User: How can a nanobody grip a site that mixes exposed aromatic rings with lysines and open stretches of backbone? The target is a YdhG-like domain-containing protein.

Target sequence: MAEKPPDSVDEYLAAFPAEERAVLEEIRQTIRRAAPTAVESISYGMPTFSVQGHSLLYFAGWKHHVAVYAIPTMSPALEKELVNFRKAKDTLNFPLTRPMPYDLIDRLTRAVIDLRGSTQR

Starting nanobody: EVQLVESGGGLVQAGGSLRLFCAASGFTVRYYIMAWLRQAPGKRREWVADIFFMGFTDYADSVKDRFTISRDNAKNTVSLQMNSLKPEDTAIYFCARATFSYPPYMDRDSEDYFYWGQGTQVTVSS

Co-folded model of the target and the binder:
Amino acid sequence: MAEKPPDSVDEYLAAFPAEERAVLEEIRQTIRRAAPTAVESISYGMPTFSVQGHSLLYFAGWKHHVAVYAIPTMSPALEKELVNFRKAKDTLNFPLTRPMPYDLIDRLTRAVIDLRGSTQR
Amino acid sequence: EVQLVESGGGLVQAGGSLRLFCAASGFTVRYYIMAWLRQAPGKRREWVADIFFMGFTDYADSVKDRFTISRDNAKNTVSLQMNSLKPEDTAIYFCARATFSYPPYMDRDSEDYFYWGQGTQVTVSS
Repeated sequence: MAEKPPDSVDEYLAAFPAEERAVLEEIRQTIRRAAPTAVESISYGMPTFSVQGHSLLYFAGWKHHVAVYAIPTMSPALEKELVNFRKAKDTLNFPLTRPMPYDLIDRLTRAVIDLRGSTQR
Repeated sequence: EVQLVESGGGLVQAGGSLRLFCAASGFTVRYYIMAWLRQAPGKRREWVADIFFMGFTDYADSVKDRFTISRDNAKNTVSLQMNSLKPEDTAIYFCARATFSYPPYMDRDSEDYFYWGQGTQVTVSS
């Protein structure tokens, strides 16, 4: 039978070994800094950030990478930086075997916020 | 009772296409990670593609841009459209459900999947 999903991002992260947990925690904090008004929660069993009830993005730890979901096609300049991480239309995979590009994740998060703000105007 | 039944396998010429189907019963496919895995003779099962939640998808590098996983929530089915088939794609293809959507350290090995279909054979001739 399936286990119950975690109730919080803290509970979600606690299930990871220390090295991977530290990477996921830094991703969490990077997104928090980029999106200070976002509400952190669990949706579909994974960390979710939302602004005013609308999902901004999701992230999840896999054994060999961190996935970030709900990321649409970004500007051409940003997509050039994302080319090696883009796995599907709305999915980015960041390998855990390489240094995690926190600065890129910060800029990506801010770009998604800007895109969402533009479409809601 | 959870059941997964694959269909749509067969013999096809290299460069051709096939569409596989997975009929699920005993659970609702949209709430789980649903995956296709394959096993070539003498090899381990390898992950091919998955689809989950709001329709997020991911693909093994070897099939990216040739295969498309999709889901019909009304029929409770998952399918795999396979284009530009190569002899290397010859395998038994399995539909599988992960235990749940975010197990710590899921690496898409066969041990991360608790429920399996019987498999459907795909044979690509050169």

Model: It has to cover greasy surface while giving partners to the polar groups it shields from water. In the starting model, CDR2 lies against target Y44, M46, Y58 and Y69, while CDR3 reaches target Y12, F16, W62 and K63. Numbering is sequential along each chain, rather than by an antibody scheme. All structures and binding effects here are computed and would need testing at the bench.

User: Which direction does binding move with I to L at position 33?

Model: Nowhere; it is predicted to stay flat. This CDR1 isoleucine has no steady target contact. Leucine reaches target W62, but binder F52 loses target Y69, so the two changes may cancel. The starting design remains the current lead.

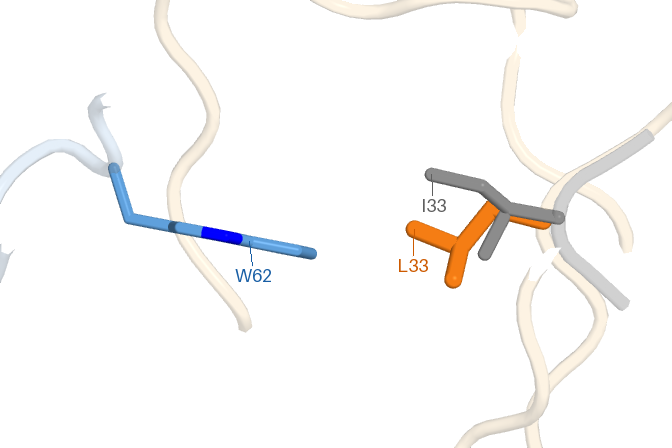
I to L at position 33 beside target W62, with the old side chain gray, the new one orange and target residues blue. Only one of the repeated predictions is pictured each time, with dashes for its possible hydrogen bonds; some don't hold up in repeat predictions, and the text doesn't count them.

User: What is your verdict on M to V at position 54, D to S at 58 and Y to S at 102 together: a help, a hindrance, or neither?

Model: A predicted hindrance. In the current lead, M54 rests on target Y44, D58 hydrogen-bonds to target N93, and Y102 nestles among target P5, P6, Y12 and G45. The variant cannot be placed reliably. Smaller side chains plausibly give up those contacts, but no single edit can be blamed.

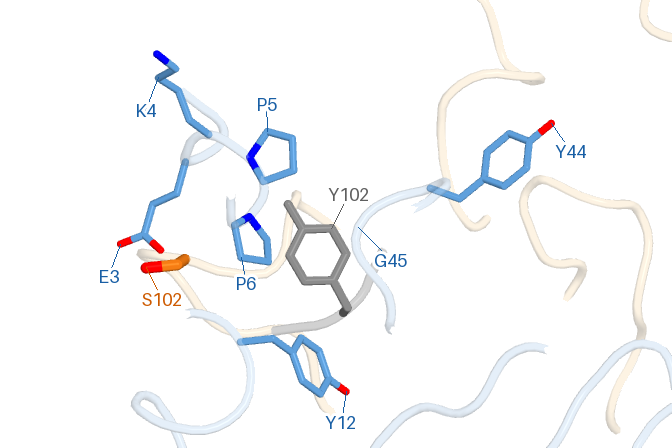
Y to S at position 102, laid onto the earlier pose near target P5, P6, Y12 and G45.

User: Say what P to S at position 104 does to the interaction.

Model: It greatly tightens the modelled interaction. The CDR3 proline sits against target A15, whereas serine only brushes target Y12, A15, F16 and G61. The gains appear next door: binder P103 makes a backbone hydrogen bond to target Y12 and settles on target M46 and A60, although framework K64 loses its bond to the backbone of target R86. Removing proline's constraint may let the loop seat better. This becomes the current lead.

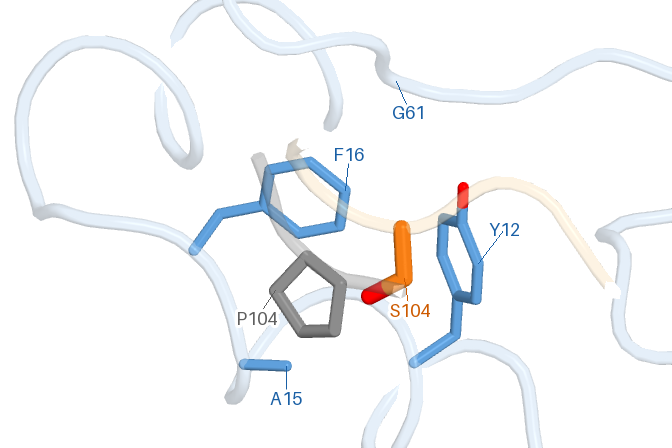
P to S at position 104, with target Y12, A15, F16 and G61.

User: Which way does binding move with F to R at position 56?

Model: Sharply downward, by prediction. This CDR2 phenylalanine lies against target Y58, Y69 and A70, and with arginine no dependable binding pose emerges. A flexible, charged side chain probably suits this largely nonpolar patch poorly.

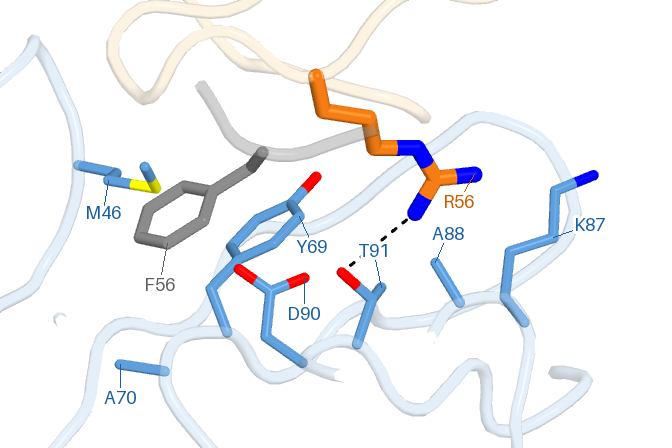
F to R at position 56, with target M46, Y69, A70 and T91.

User: Is F to P at position 53 a help, a hindrance, or neither?

Model: A large predicted help. Phenylalanine touches target Y44 and M46, while proline has no steady contact. Binder F52 and F100 both gain target W62, though F52 leaves target M46, F100 leaves target E3, and D107 loses its salt bridge to target K63. These trades do not clearly explain the gain; proline may favor a useful CDR2 shape. The edit joins the current lead.

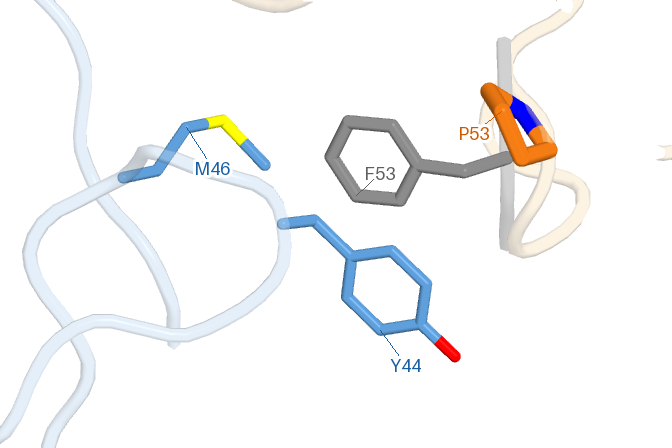
F to P at position 53, with target Y44 and M46.

User: Say what Y to M at position 105 does to the interaction.

Model: Nothing notable; the computed interaction holds. Methionine keeps tyrosine's contacts with target F16, P17 and K63 and its backbone bond to target G61. Contact with target E20 goes, while binder D107 regains its salt bridge. A nonpolar chain seems able to do most of the ring's work, but the current lead keeps tyrosine.

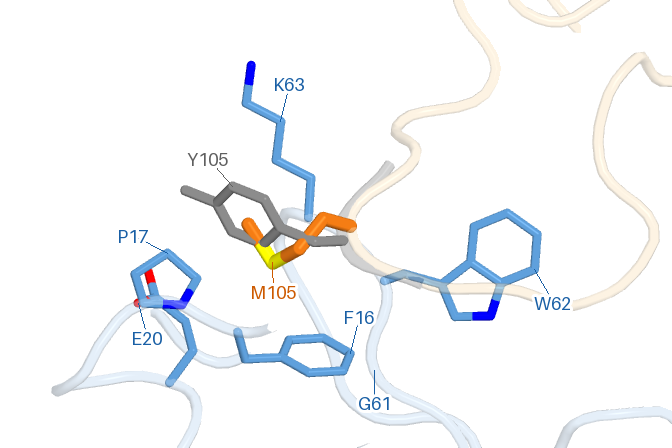
Y to M at position 105, with target F16, P17, E20 and K63.

User: Where does binding go with M to P at position 54, F to R at 100 and R to E at 108?

Model: Steeply downward in the prediction. Position 54 still meets target Y44. Position 100 trades packing on target W62 for a salt bridge to target E3, and position 108 keeps target W62 while adding a hydrogen bond to target H65. Binder Y102 also bonds to the backbone of target K4. The new polar contacts may not repay the cost of shedding water, but this round isolates no cause.

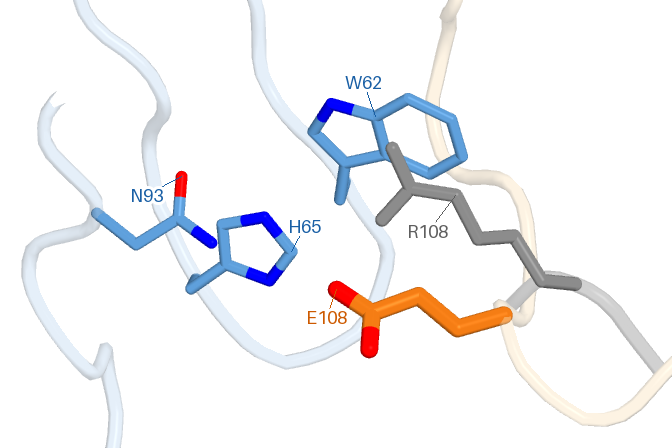
R to E at position 108, with target W62, H65 and N93.

User: Your verdict on T to E at position 57: help, hindrance, or neither?

Model: Neither, really, as modelled. Both residues hydrogen-bond to target T91 through their backbone. Glutamate adds a salt bridge to target K89, perhaps too exposed to water to count for much. Threonine stays.

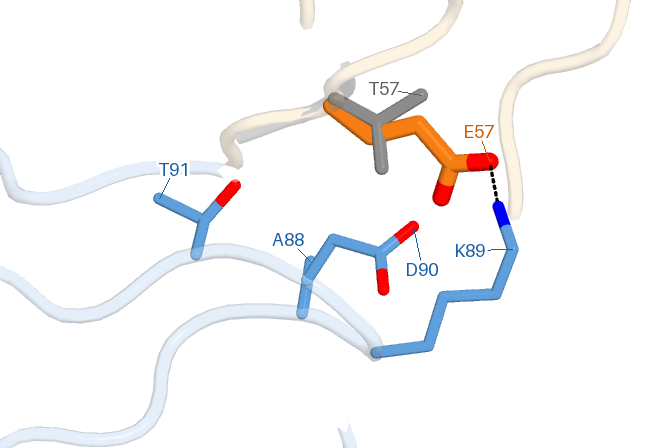
T to E at position 57, with target A88, K89, D90 and T91.

User: What does S to T at position 101 do to the interaction?

Model: The predicted interaction holds steady. Either CDR3 residue merely grazes target Y44, so the extra methyl group apparently finds little to do. The current lead is unchanged.

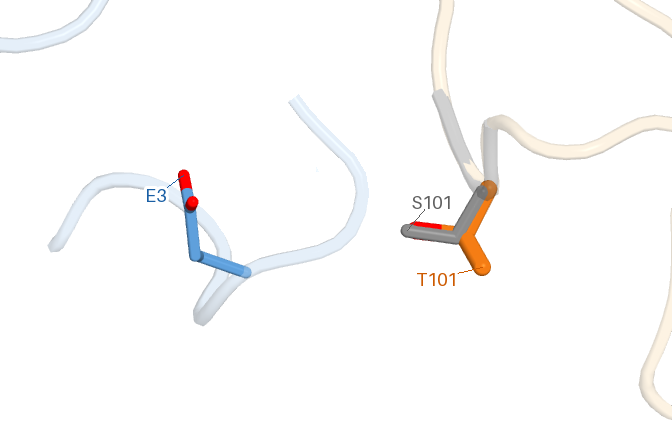
S to T at position 101, with target E3.

User: Which direction does binding move with Y to W at position 59, S to W at 104 and Y to M at 105?

Model: Downward, the prediction says. Position 59 keeps target A88 and adds a backbone bond to target K87. W104 replaces serine's light touch with packing on target A15 and F16 and a bond to the A15 backbone, while M105 again gives up target E20. Despite some new CDR2 packing, binder F56, T57 and D58 lose target Y58, T91 and N93, respectively. The bulky tryptophans may displace that segment, though neither is tested alone.

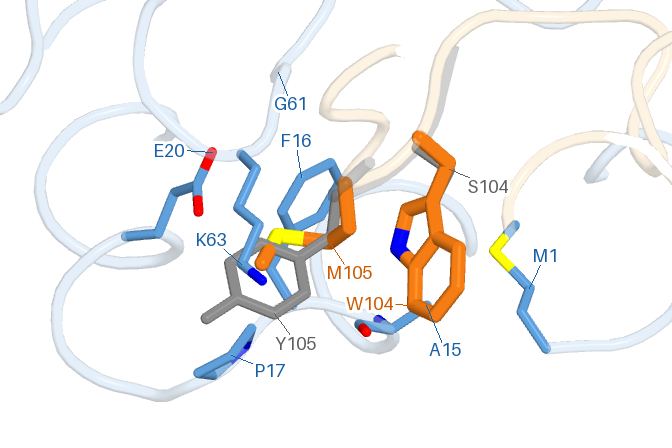
S to W at position 104 and Y to M at 105, with target A15, F16, P17 and K63.

User: Does F to Y at position 56 help, hinder, or neither?

Model: It is expected to hinder severely. Tyrosine keeps target Y69 and bonds to the backbone of target A70, but loses phenylalanine's packing on target Y58 and A70. Binder T57 and D58 lose their hydrogen bonds and Y59 leaves target A88, even as D58 gains a salt bridge to target K87. Accommodating one hydroxyl seems to shift the whole segment.

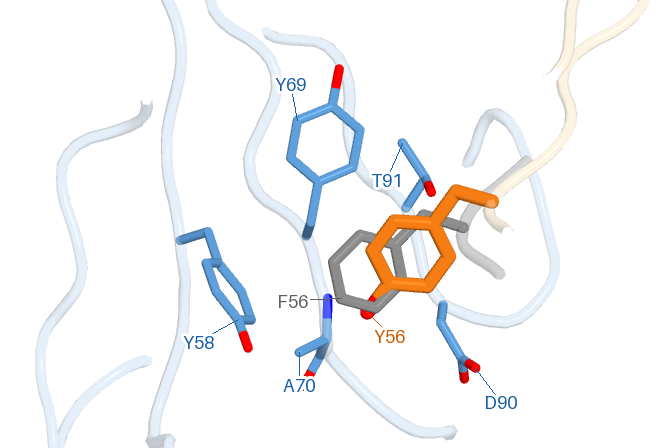
F to Y at position 56, with target Y58, Y69, A70 and T91.

User: Say what F to L at position 52 does to the interaction.

Model: Nothing notable is predicted. Leucine keeps the ring's contacts with target W62 and Y69 and adds target M46. Among other shifts, binder D107 regains its salt bridge and F100 leaves target W62. Nonpolar bulk may be enough here, but phenylalanine is retained.

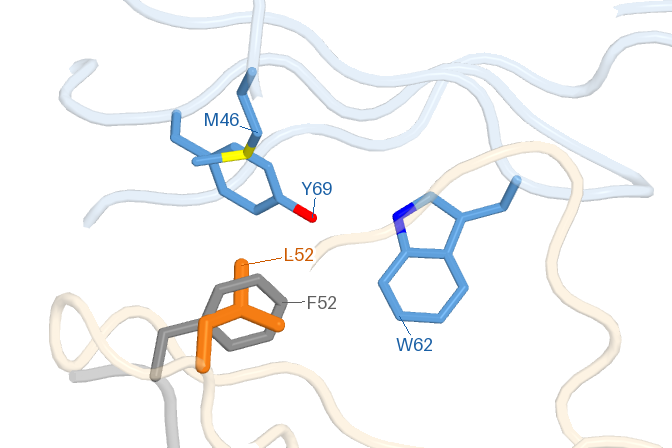
F to L at position 52, with target M46, W62 and Y69.

User: Which way does binding go with M to P at position 54, F to K at 100 and F to Q at 114?

Model: Upward, as computed, and all three enter the current lead. Position 54 stays on target Y44, position 100 leaves target W62 and just skims target E3, and position 114 has no steady contact either way. Binder P53, F56 and S104 now rest against target Y44, M46 and Y12, respectively. Both loops may seat better, though no one edit can take the credit.

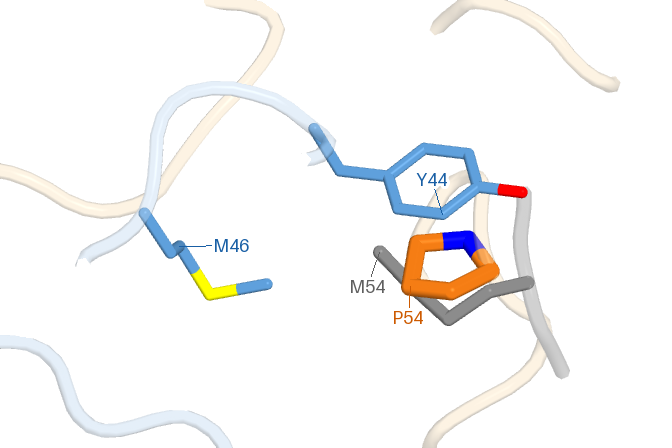
M to P at position 54, with target Y44 and M46.

User: How about T to K at position 99: a help, a hindrance, or neither?

Model: Neither, by prediction. This CDR3 position makes no lasting target contact with either side chain, which probably explains the indifference. The edit is not carried forward.

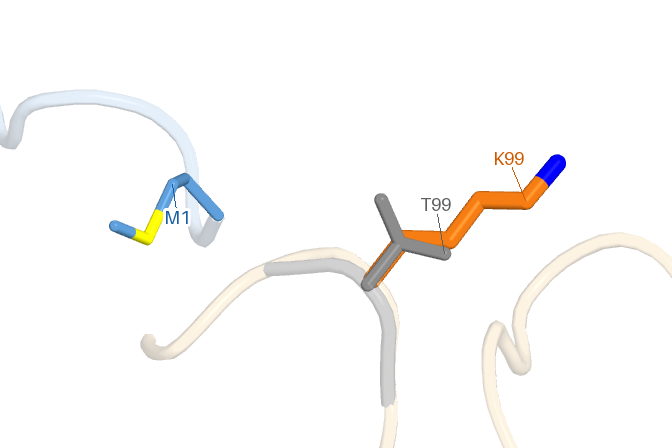
T to K at position 99, with target M1.

User: Say what Y to M at position 105 does in the current lead.

Model: The modelled interaction holds in this round too. Methionine loses target E20 but preserves the contacts with target F16, P17, K63 and G61, again suggesting that the ring is dispensable. Tyrosine stays.

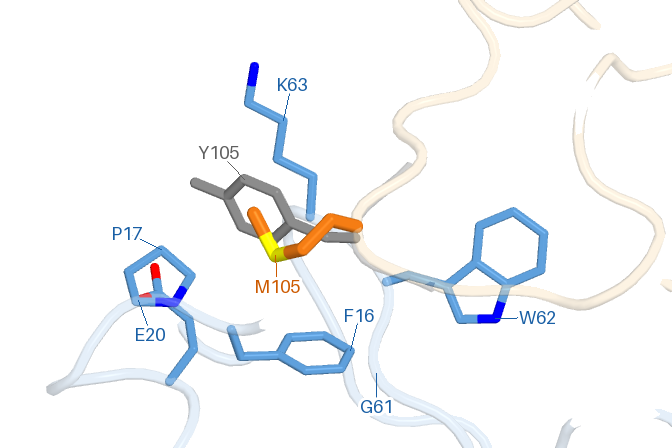
Y to M at position 105, with target F16, P17, E20 and G61.

User: Which design ranks highest overall?

Model: The one combining F to P at position 53, M to P at 54, F to K at 100, P to S at 104 and F to Q at 114. It is predicted to bind far better than the start, with a confidently modelled interface.

Its sequence: EVQLVESGGGLVQAGGSLRLFCAASGFTVRYYIMAWLRQAPGKRREWVADIFPPGFTDYADSVKDRFTISRDNAKNTVSLQMNSLKPEDTAIYFCARATKSYPSYMDRDSEDYQYWGQGTQVTVSS

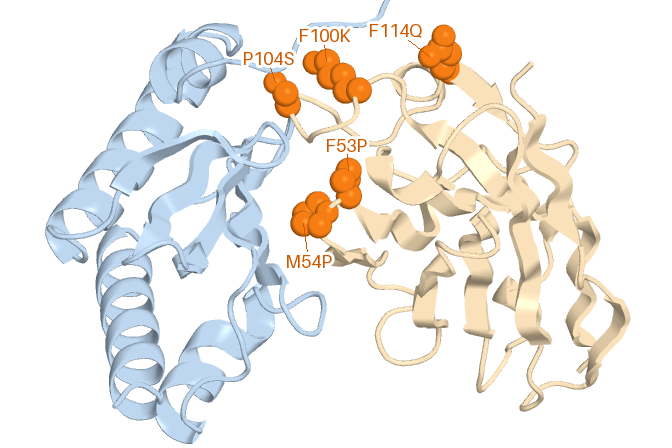
The whole final complex, with the target pale blue, the binder pale orange and side chains that differ from the start as orange spheres.

User: What does this target want from a binder?

Model: The predictions favor two well-seated loops. In CDR2, that means phenylalanine at 56 against target M46, Y58, Y69 and A70, a nonpolar residue at 52, and proline at 53, with proline also accepted at 54. Alongside, the backbone at 57 bonds to target T91, D58 bonds to target N93, and framework D61 pairs with target K87.

In CDR3, the favored design keeps Y102 and P103 around target Y12, a small serine at 104, and tyrosine or methionine at 105 against target F16 and P17. The backbone at 105 and 106 pairs with target G61 and K63, M106 and R108 cover target W62, and D107 meets the charge of target K63.

The predictions argue against arginine or tyrosine at 56. Less certainly, since these edits come in groups, they discourage shrinking 58 and 102, tryptophans at 59 and 104, and glutamate at 108. They favor preserving the packing and backbone pairing of both loops over simply adding hydrogen bonds or salt bridges.